The target is a DUF4406 domain-containing protein from Bacteroidaceae.

Target sequence: MAKKNIKCYNSGKIGGLSYLQAYKNFDNADQEIAEMGFTPVNPIILGLKPSRPYWMHMVWDILLLSRCGHIYLQQNWKSSRGARIEFRVAKFLGIQIWFQGNPGEDNLYSENFCDVMKCK

Starting binder, a 70-residue minibinder: DDESEDDEDNKKQIDRFMDPIMKRIEELKERLRRDEDDDGDDDDDDYRIRLKKILILLEKLLKFLEKRIQ

Structure prediction before any mutation:
Amino acid sequence: MAKKNIKCYNSGKIGGLSYLQAYKNFDNADQEIAEMGFTPVNPIILGLKPSRPYWMHMVWDILLLSRCGHIYLQQNWKSSRGARIEFRVAKFLGIQIWFQGNPGEDNLYSENFCDVMKCK
Amino acid sequence: DDESEDDEDNKKQIDRFMDPIMKRIEELKERLRRDEDDDGDDDDDDYRIRLKKILILLEKLLKFLEKRIQ
Repeated sequence: MAKKNIKCYNSGKIGGLSYLQAYKNFDNADQEIAEMGFTPVNPIILGLKPSRPYWMHMVWDILLLSRCGHIYLQQNWKSSRGARIEFRVAKFLGIQIWFQGNPGEDNLYSENFCDVMKCK
Repeated sequence: DDESEDDEDNKKQIDRFMDPIMKRIEELKERLRRDEDDDGDDDDDDYRIRLKKILILLEKLLKFLEKRIQ
């Protein structure tokens, strides 16, 4: 049984998507994070006013990430500059990294951190 | 003039970032000192390394924000 809420940062593409599509992607990832037993940290919900400049959002998002022990990278993370930065920050801080599985498949465990790091 | 109000509001948001960051830096520094004094446990090296890395990140963010206030 967990003694504390274990926070997991929700990371994914926002730019280049409609607001609705990004919101749905993050909401779906929140549910997946919760099913893993973590407390999701969603930067769209906890974020700054949309009118704030991009660099300000990045500062805030990095501060949110720095309080988490886990990060969940959505399938589209590689095409997102912000998510790639968050990945690098997570590696630097030693935050555990999880990857979203393929859409429409029941293989959430196929991309977990241990399998990726130990496949040598 | 509406853009001028947005600029002033952005400066207020920067100040709201900086205070908690500085407070967290001091808290983490104090925690590192306290653990050094109380304990010679070698197993805490990974924990201490993580805290030091968080400090590096926070200090870089603070310097970045200071440049943006200009």

The site is largely helical. On the target, a hydrophobic stretch running from Trp55 to Leu63 lies between Lys49 and Arg52 at one end and Ser66 and Arg67 at the other, and a further helix contributes Phe92 and Leu93. The binder meets this surface with two helices. All structures and binding outcomes here are computer predictions, not measurements. Each candidate is made from, and compared with, the current lead, which at first is the starting binder.

Does L51A+K53R, in the binder's second helix, improve or worsen binding?

Result: It improves predicted binding, and the candidate becomes the current lead. Binder Arg53, like the lysine before it, lies against target Phe92 and hydrogen-bonds to its backbone, a role suited to a long chain with a polar tip. Neither leucine nor alanine at binder position 51 touches the target consistently, so the contacts leave the gain unexplained.

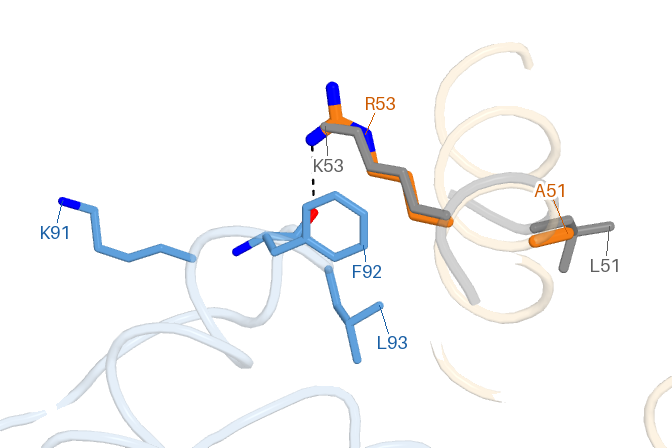
L51A and K53R near target Lys91, Phe92 and Leu93, with old side chains in gray, new ones in orange and target residues in blue. These views use one predicted model apiece and draw its polar contacts as dashes; the text follows the consensus of the predictions, so the two can differ.

Which bin does F17I+Y47R belong in: stronger binder, weaker binder or no change?

Result: Stronger binder, as modelled, and both mutations are kept. In the binder's first helix, Phe17 reaches target Leu48, Met56, Val59 and Trp60, whereas the smaller Ile17 meets only Met56 and Trp60. A compact branched side chain may sit more comfortably here. However, binder position 47, in the second helix, could contribute indirectly despite having no lasting target contact before or after.

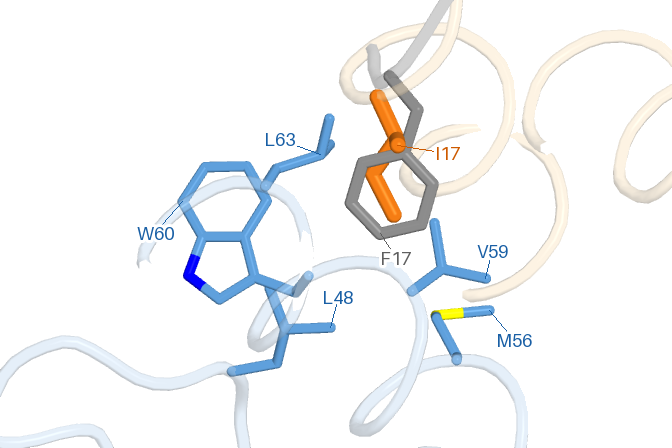
F17I among target Leu48, Met56, Val59, Trp60 and Leu63.

Imagine a version that differs from the current lead only by R24M+R53M. How would its affinity compare?

Result: Much lower predicted affinity, with no reliable binding pose, so the lead stands. Arg24, in the binder's first helix, normally hydrogen-bonds to the side chain and backbone of target Ser66, while binder Arg53 bonds to the backbone of target Phe92. Methionine is long but cannot donate these bonds. Losing either anchor, or both, could explain the drop.

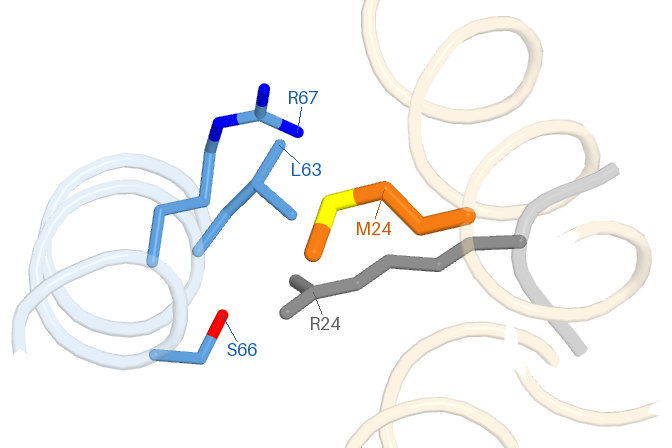
R24M beside target Leu63, Ser66 and Arg67.

Does R50W+R53K, in the second helix, weaken the interaction?

Result: Yes, it is predicted to weaken it sharply, and the candidate is dropped. The model cannot place it with confidence. In the lead, binder Arg50 hydrogen-bonds to the backbone of target Cys68, which a bulky, rigid tryptophan may be unable to do. Lys53 already bonded to target Phe92 in the starting binder, so suspicion falls more on binder Trp50, although it is not tested alone.

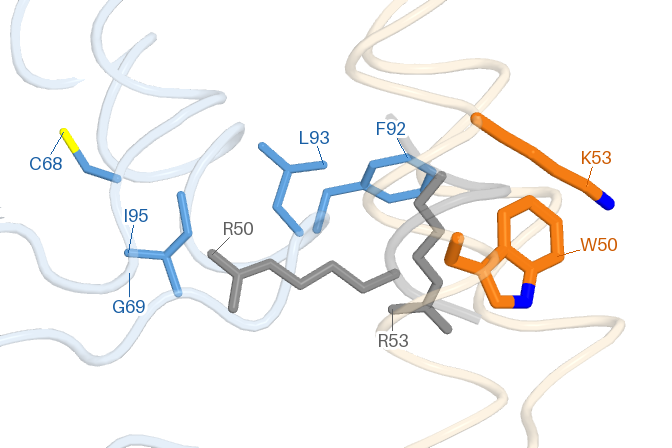
R50W and R53K near target Cys68, Gly69, Phe92, Leu93 and Ile95.

What verdict does I14T+R68Q earn?

Result: Favourable; computed binding goes up, giving a new lead. Ile14, in the binder's first helix, rests on target Trp55 and Met56, which Thr14 only grazes. Near the end of the second helix, binder Gln68 keeps the arginine's contact with target Trp55 while shedding its charge. Binder Arg16 also no longer lies close to target Arg52. Reduced repulsion may help, but the two mutations' shares cannot be separated.

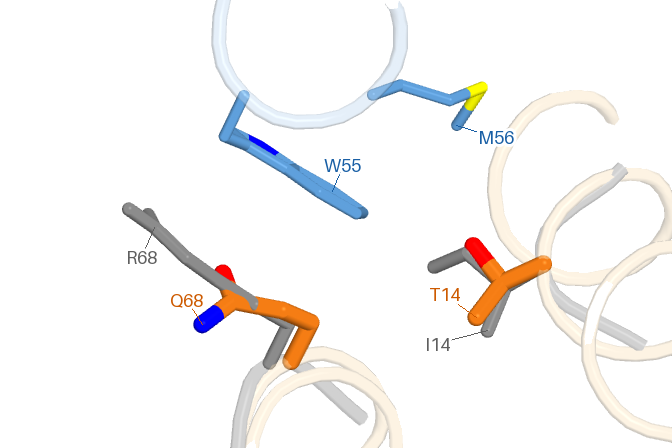
I14T and R68Q beside target Trp55 and Met56.

Would R53L+L57F, in the second helix, hurt how the binder sticks?

Result: Yes, it is predicted to hurt badly, leaving no dependable pose, and neither mutation is kept. Leucine at binder position 53 cannot supply the hydrogen bond to target Phe92. Binder Leu57 fits against target Ile62 and Leu93, where an aromatic ring may be too large. Either change could be responsible.

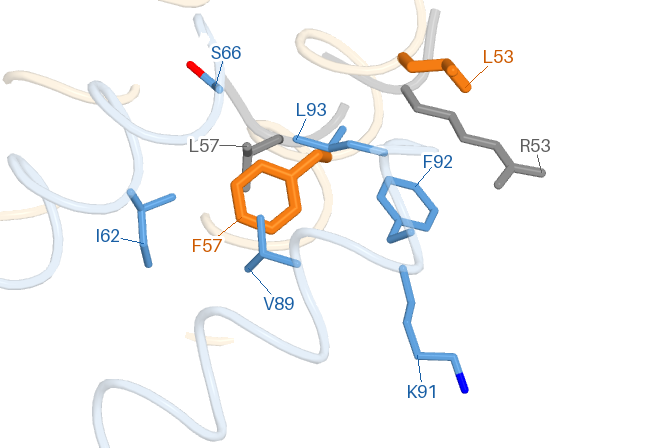
R53L and L57F near target Ile62, Ser66, Val89, Phe92 and Leu93.

Does Q13M+I21T, in the first helix, improve or worsen binding?

Result: It greatly worsens predicted binding, and the lead is unchanged. No trustworthy pose emerges. In the lead, binder Gln13 lies along target Arg52 and Met56, and binder Ile21 covers target Leu63. Threonine is smaller and more polar than isoleucine, so it plausibly covers that leucine poorly, though the accompanying methionine prevents a firm attribution.

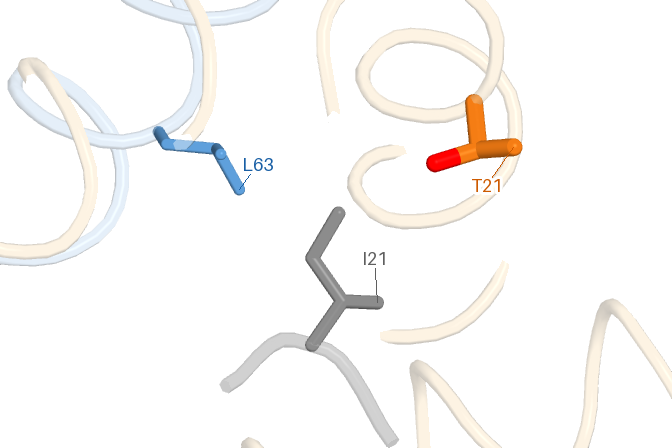
I21T beside target Leu63, with the variant laid onto the earlier design's pose.

Is D9A+N10Y, early in the first helix, a stronger binder, a weaker binder or no change?

Result: A far weaker binder in the prediction, so it is set aside. Binder Ala9 gives up the aspartate's salt bridges to target Lys49 and Arg52. Binder Tyr10 spreads across target Pro53, Trp55 and Met56 but lacks the asparagine's hydrogen bond to Arg52. Binder Leu61 also loses touch with target Leu63. The added aromatic surface apparently fails to make up for these losses.

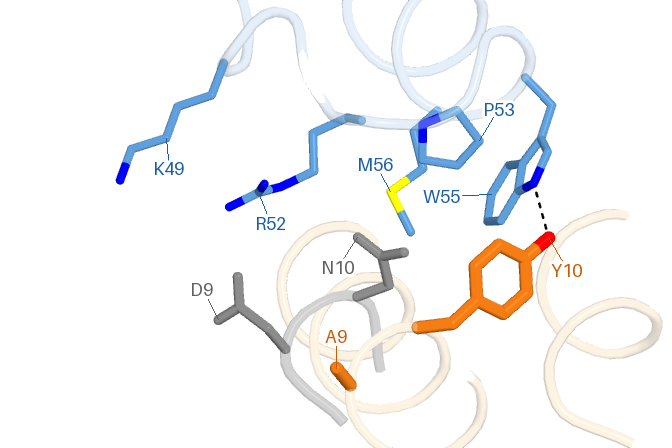
D9A and N10Y near target Lys49, Arg52, Pro53, Trp55 and Met56.

Suppose the current lead carries Q13M+I17L in its first helix. How would affinity compare?

Result: Lower modelled affinity, and the candidate is not kept. Binder Met13 retains the glutamine's contacts with target Arg52 and Met56. Binder Leu17 still reaches target Trp60 but, unlike isoleucine, misses Met56, and binder Leu61 slips off target Val59. Looser hydrophobic packing may be the cost of this combination.

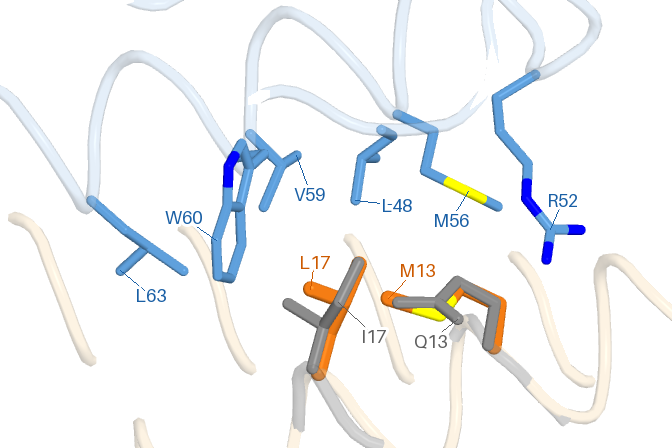
Q13M and I17L near target Leu48, Arg52, Met56, Val59, Trp60 and Leu63.

Does Q13M+R24Y, also in the first helix, weaken the interaction?

Result: No, the predicted interaction is essentially unaffected, and the lead stays. Binder Met13 again preserves the glutamine's contacts, which points toward I21T as the likelier cause of the earlier lost pose. Binder Tyr24 keeps the backbone hydrogen bond to target Ser66, loses the side-chain one, and rests on Ser66 and Arg67 without arginine's repelling charge. Elsewhere, binder Glu27 gains a salt bridge to target Arg67, and binder Pro20 meets target Leu63 as binder Leu61 leaves it. The gains and losses may cancel.

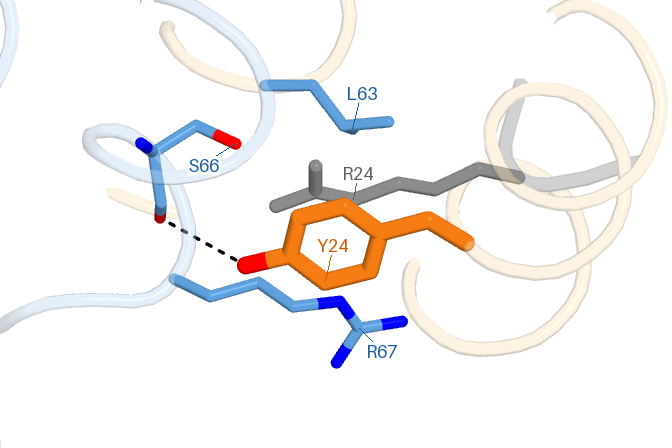
R24Y beside target Leu63, Ser66 and Arg67.

What is the verdict on N10H+L57M, one mutation in each helix?

Result: Strongly unfavourable; computed binding falls a long way, and both are discarded. Binder His10 touches target Trp55 and Met56 but, like tyrosine, forgoes the hydrogen bond to Arg52. Binder Met57 keeps leucine's partners, target Ile62 and Leu93. The binder also loses Asp9's salt bridge to target Lys49 and one of Arg24's bonds to target Ser66, while its Ile17 shifts from target Trp60 to Val59. This suggests a disturbance across the whole interface.

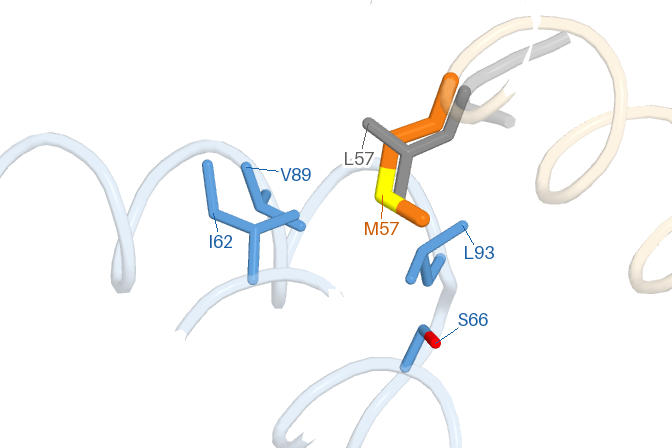
L57M among target Ile62, Ser66, Val89 and Leu93.

Would I56R+Q68M, in the second helix, hurt binding?

Result: Yes, it is expected to hurt considerably, so the lead holds. Binder Ile56 offers target Phe92 a hydrophobic surface, whereas the charged Arg56 hardly reaches that ring. Binder Met68 still contacts target Trp55, as glutamine does. Farther away, binder Pro20 picks up target Leu63, but binder Arg24 loses both bonds to target Ser66 and its packing against Arg67. Poorer cover of Phe92 and the loss of that anchor may both matter.

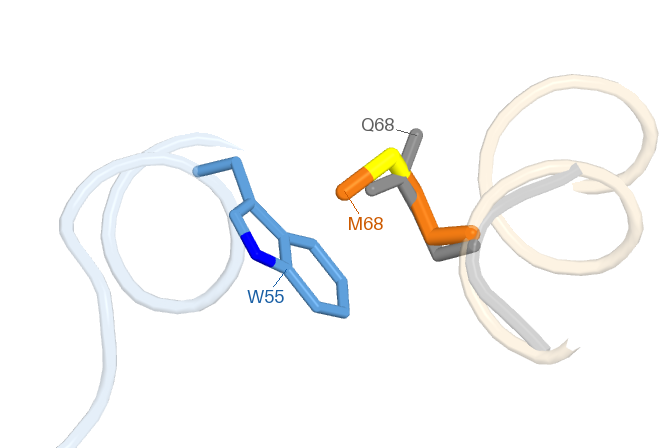
Q68M beside target Trp55.

Does N10D+T14V, in the first helix, improve or worsen binding?

Result: It worsens predicted binding and is not carried forward. Binder Asp10 stays on target Met56 and turns the hydrogen bond with Arg52 into a salt bridge, while binder Val14 sits more firmly on target Trp55 than threonine does. Both look helpful, yet binder Asp9 loses its salt bridge to target Lys49. Adjacent aspartates may interfere with each other, though the contacts explain this result only partly.

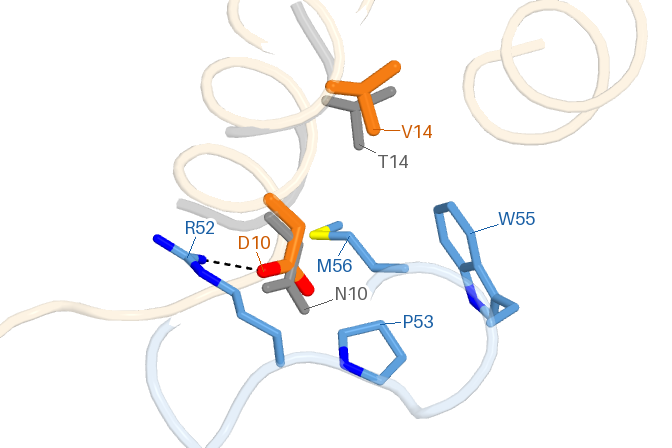
N10D and T14V near target Arg52, Pro53, Trp55 and Met56.

Where does L61A+L65K, in the second helix, fall: stronger, weaker or no change?

Result: Much weaker, according to the model, which finds no convincing pose; the lead remains. Binder Leu61 covers target Val59 and Leu63, and binder Leu65 covers target Trp55 and Val59. Alanine would leave a gap, and lysine would bring a charge onto this oily surface, so together they probably undo the central packing.

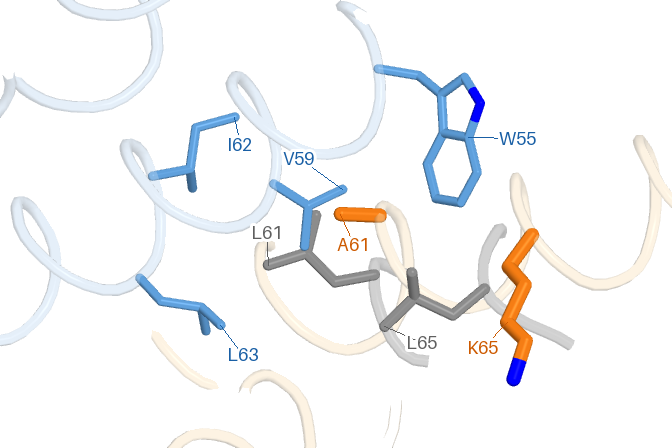
L61A and L65K near target Trp55, Val59, Ile62 and Leu63, with the variant laid onto the earlier design's pose.

Picture the current lead with P20I+R31F in its first helix. How would affinity compare?

Result: Higher predicted affinity, and this candidate takes over as lead. Binder Pro20 has no consistent target contact in the previous lead, whereas Ile20 settles against target Trp60. Removing a proline may also steady the helix. Binder position 31 stays clear of the target with either side chain, but an indirect contribution is possible. The gain comes even though binder Arg16 returns to the vicinity of target Arg52.

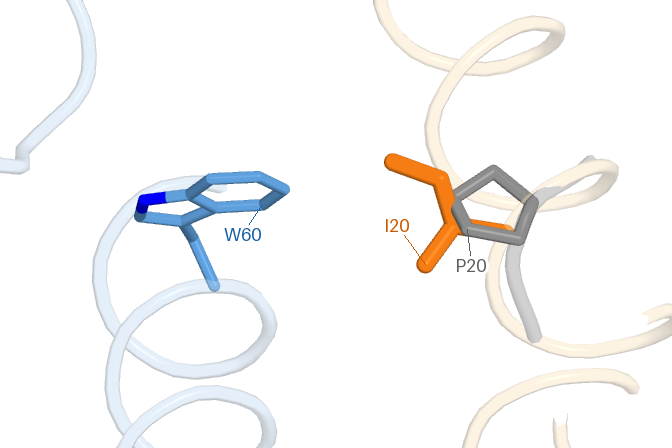
P20I beside target Trp60, with the old binder laid onto the new pose.

Does D9A+I17L, in the first helix, weaken the interaction?

Result: No, computed binding is about the same, and the lead is retained. Binder Ala9 only brushes target Arg52, giving up both salt bridges and a backbone hydrogen bond. Binder Leu17 again keeps target Trp60 but misses Met56, and binder Ile20 loses Trp60. Binder Arg16 moves away from target Arg52, which may offset some of this. Asp9 thus appears dispensable here, hinting that N10Y drove the earlier drop with D9A, although that was in a different lead.

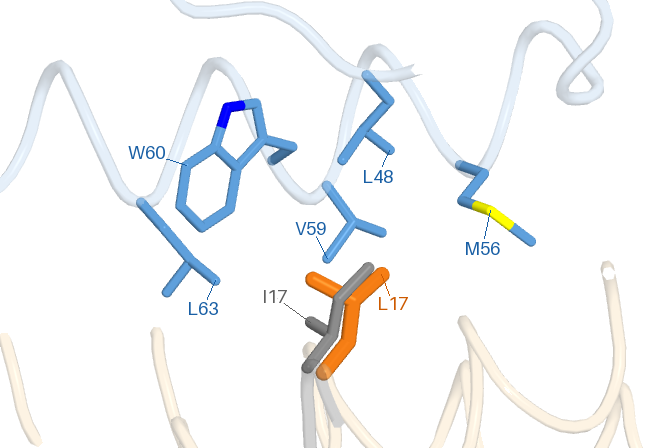
I17L among target Leu48, Met56, Val59, Trp60 and Leu63.

The best design overall carries I14T+F17I+P20I+R31F+Y47R+L51A+K53R+R68Q. It is predicted to bind far better than the starting binder, with a confidently modelled interface.

Final sequence: DDESEDDEDNKKQTDRIMDIIMKRIEELKEFLRRDEDDDGDDDDDDRRIRAKRILILLEKLLKFLEKQIQ

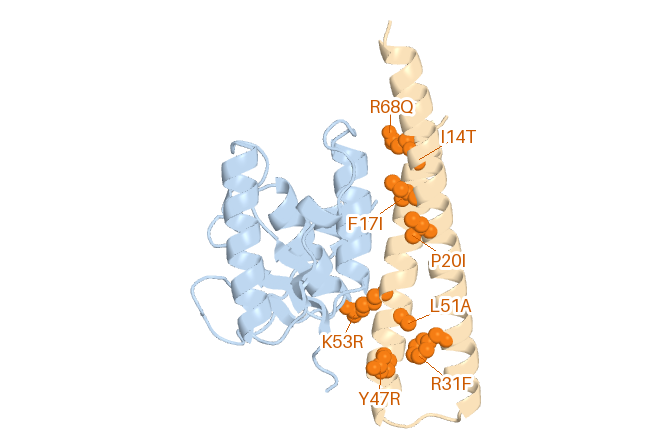
The whole final complex, with the target in pale blue, the binder in pale orange and side chains that differ from the start as orange spheres.

What does this target want from a binder? The predictions favour a hydrophobic centre of aliphatic side chains. Binder Ile17, Ile20 and Ile21 cover target Met56, Trp60 and Leu63. Binder Leu61 and Leu65, helped by Phe64, cover target Trp55, Val59 and Leu63, while binder Ile54, Ile56 and Leu57 meet target Ile62, Phe92 and Leu93.

Around that centre, they favour hydrogen bonds: binder Asn10 to target Arg52, binder Arg50 and Arg53 to the backbones of target Cys68 and Phe92, and a donor at binder position 24, arginine or possibly tyrosine, to target Ser66. Binder positions 9, 13 and 68 appear more flexible.

Since every candidate pairs two mutations, the cautions are inferences. The predictions argue against replacing Asn10, putting nonpolar side chains at binder positions 50 or 53, altering Leu57, and making the binder's hydrophobic positions 21, 56, 61 and 65 small, polar or charged.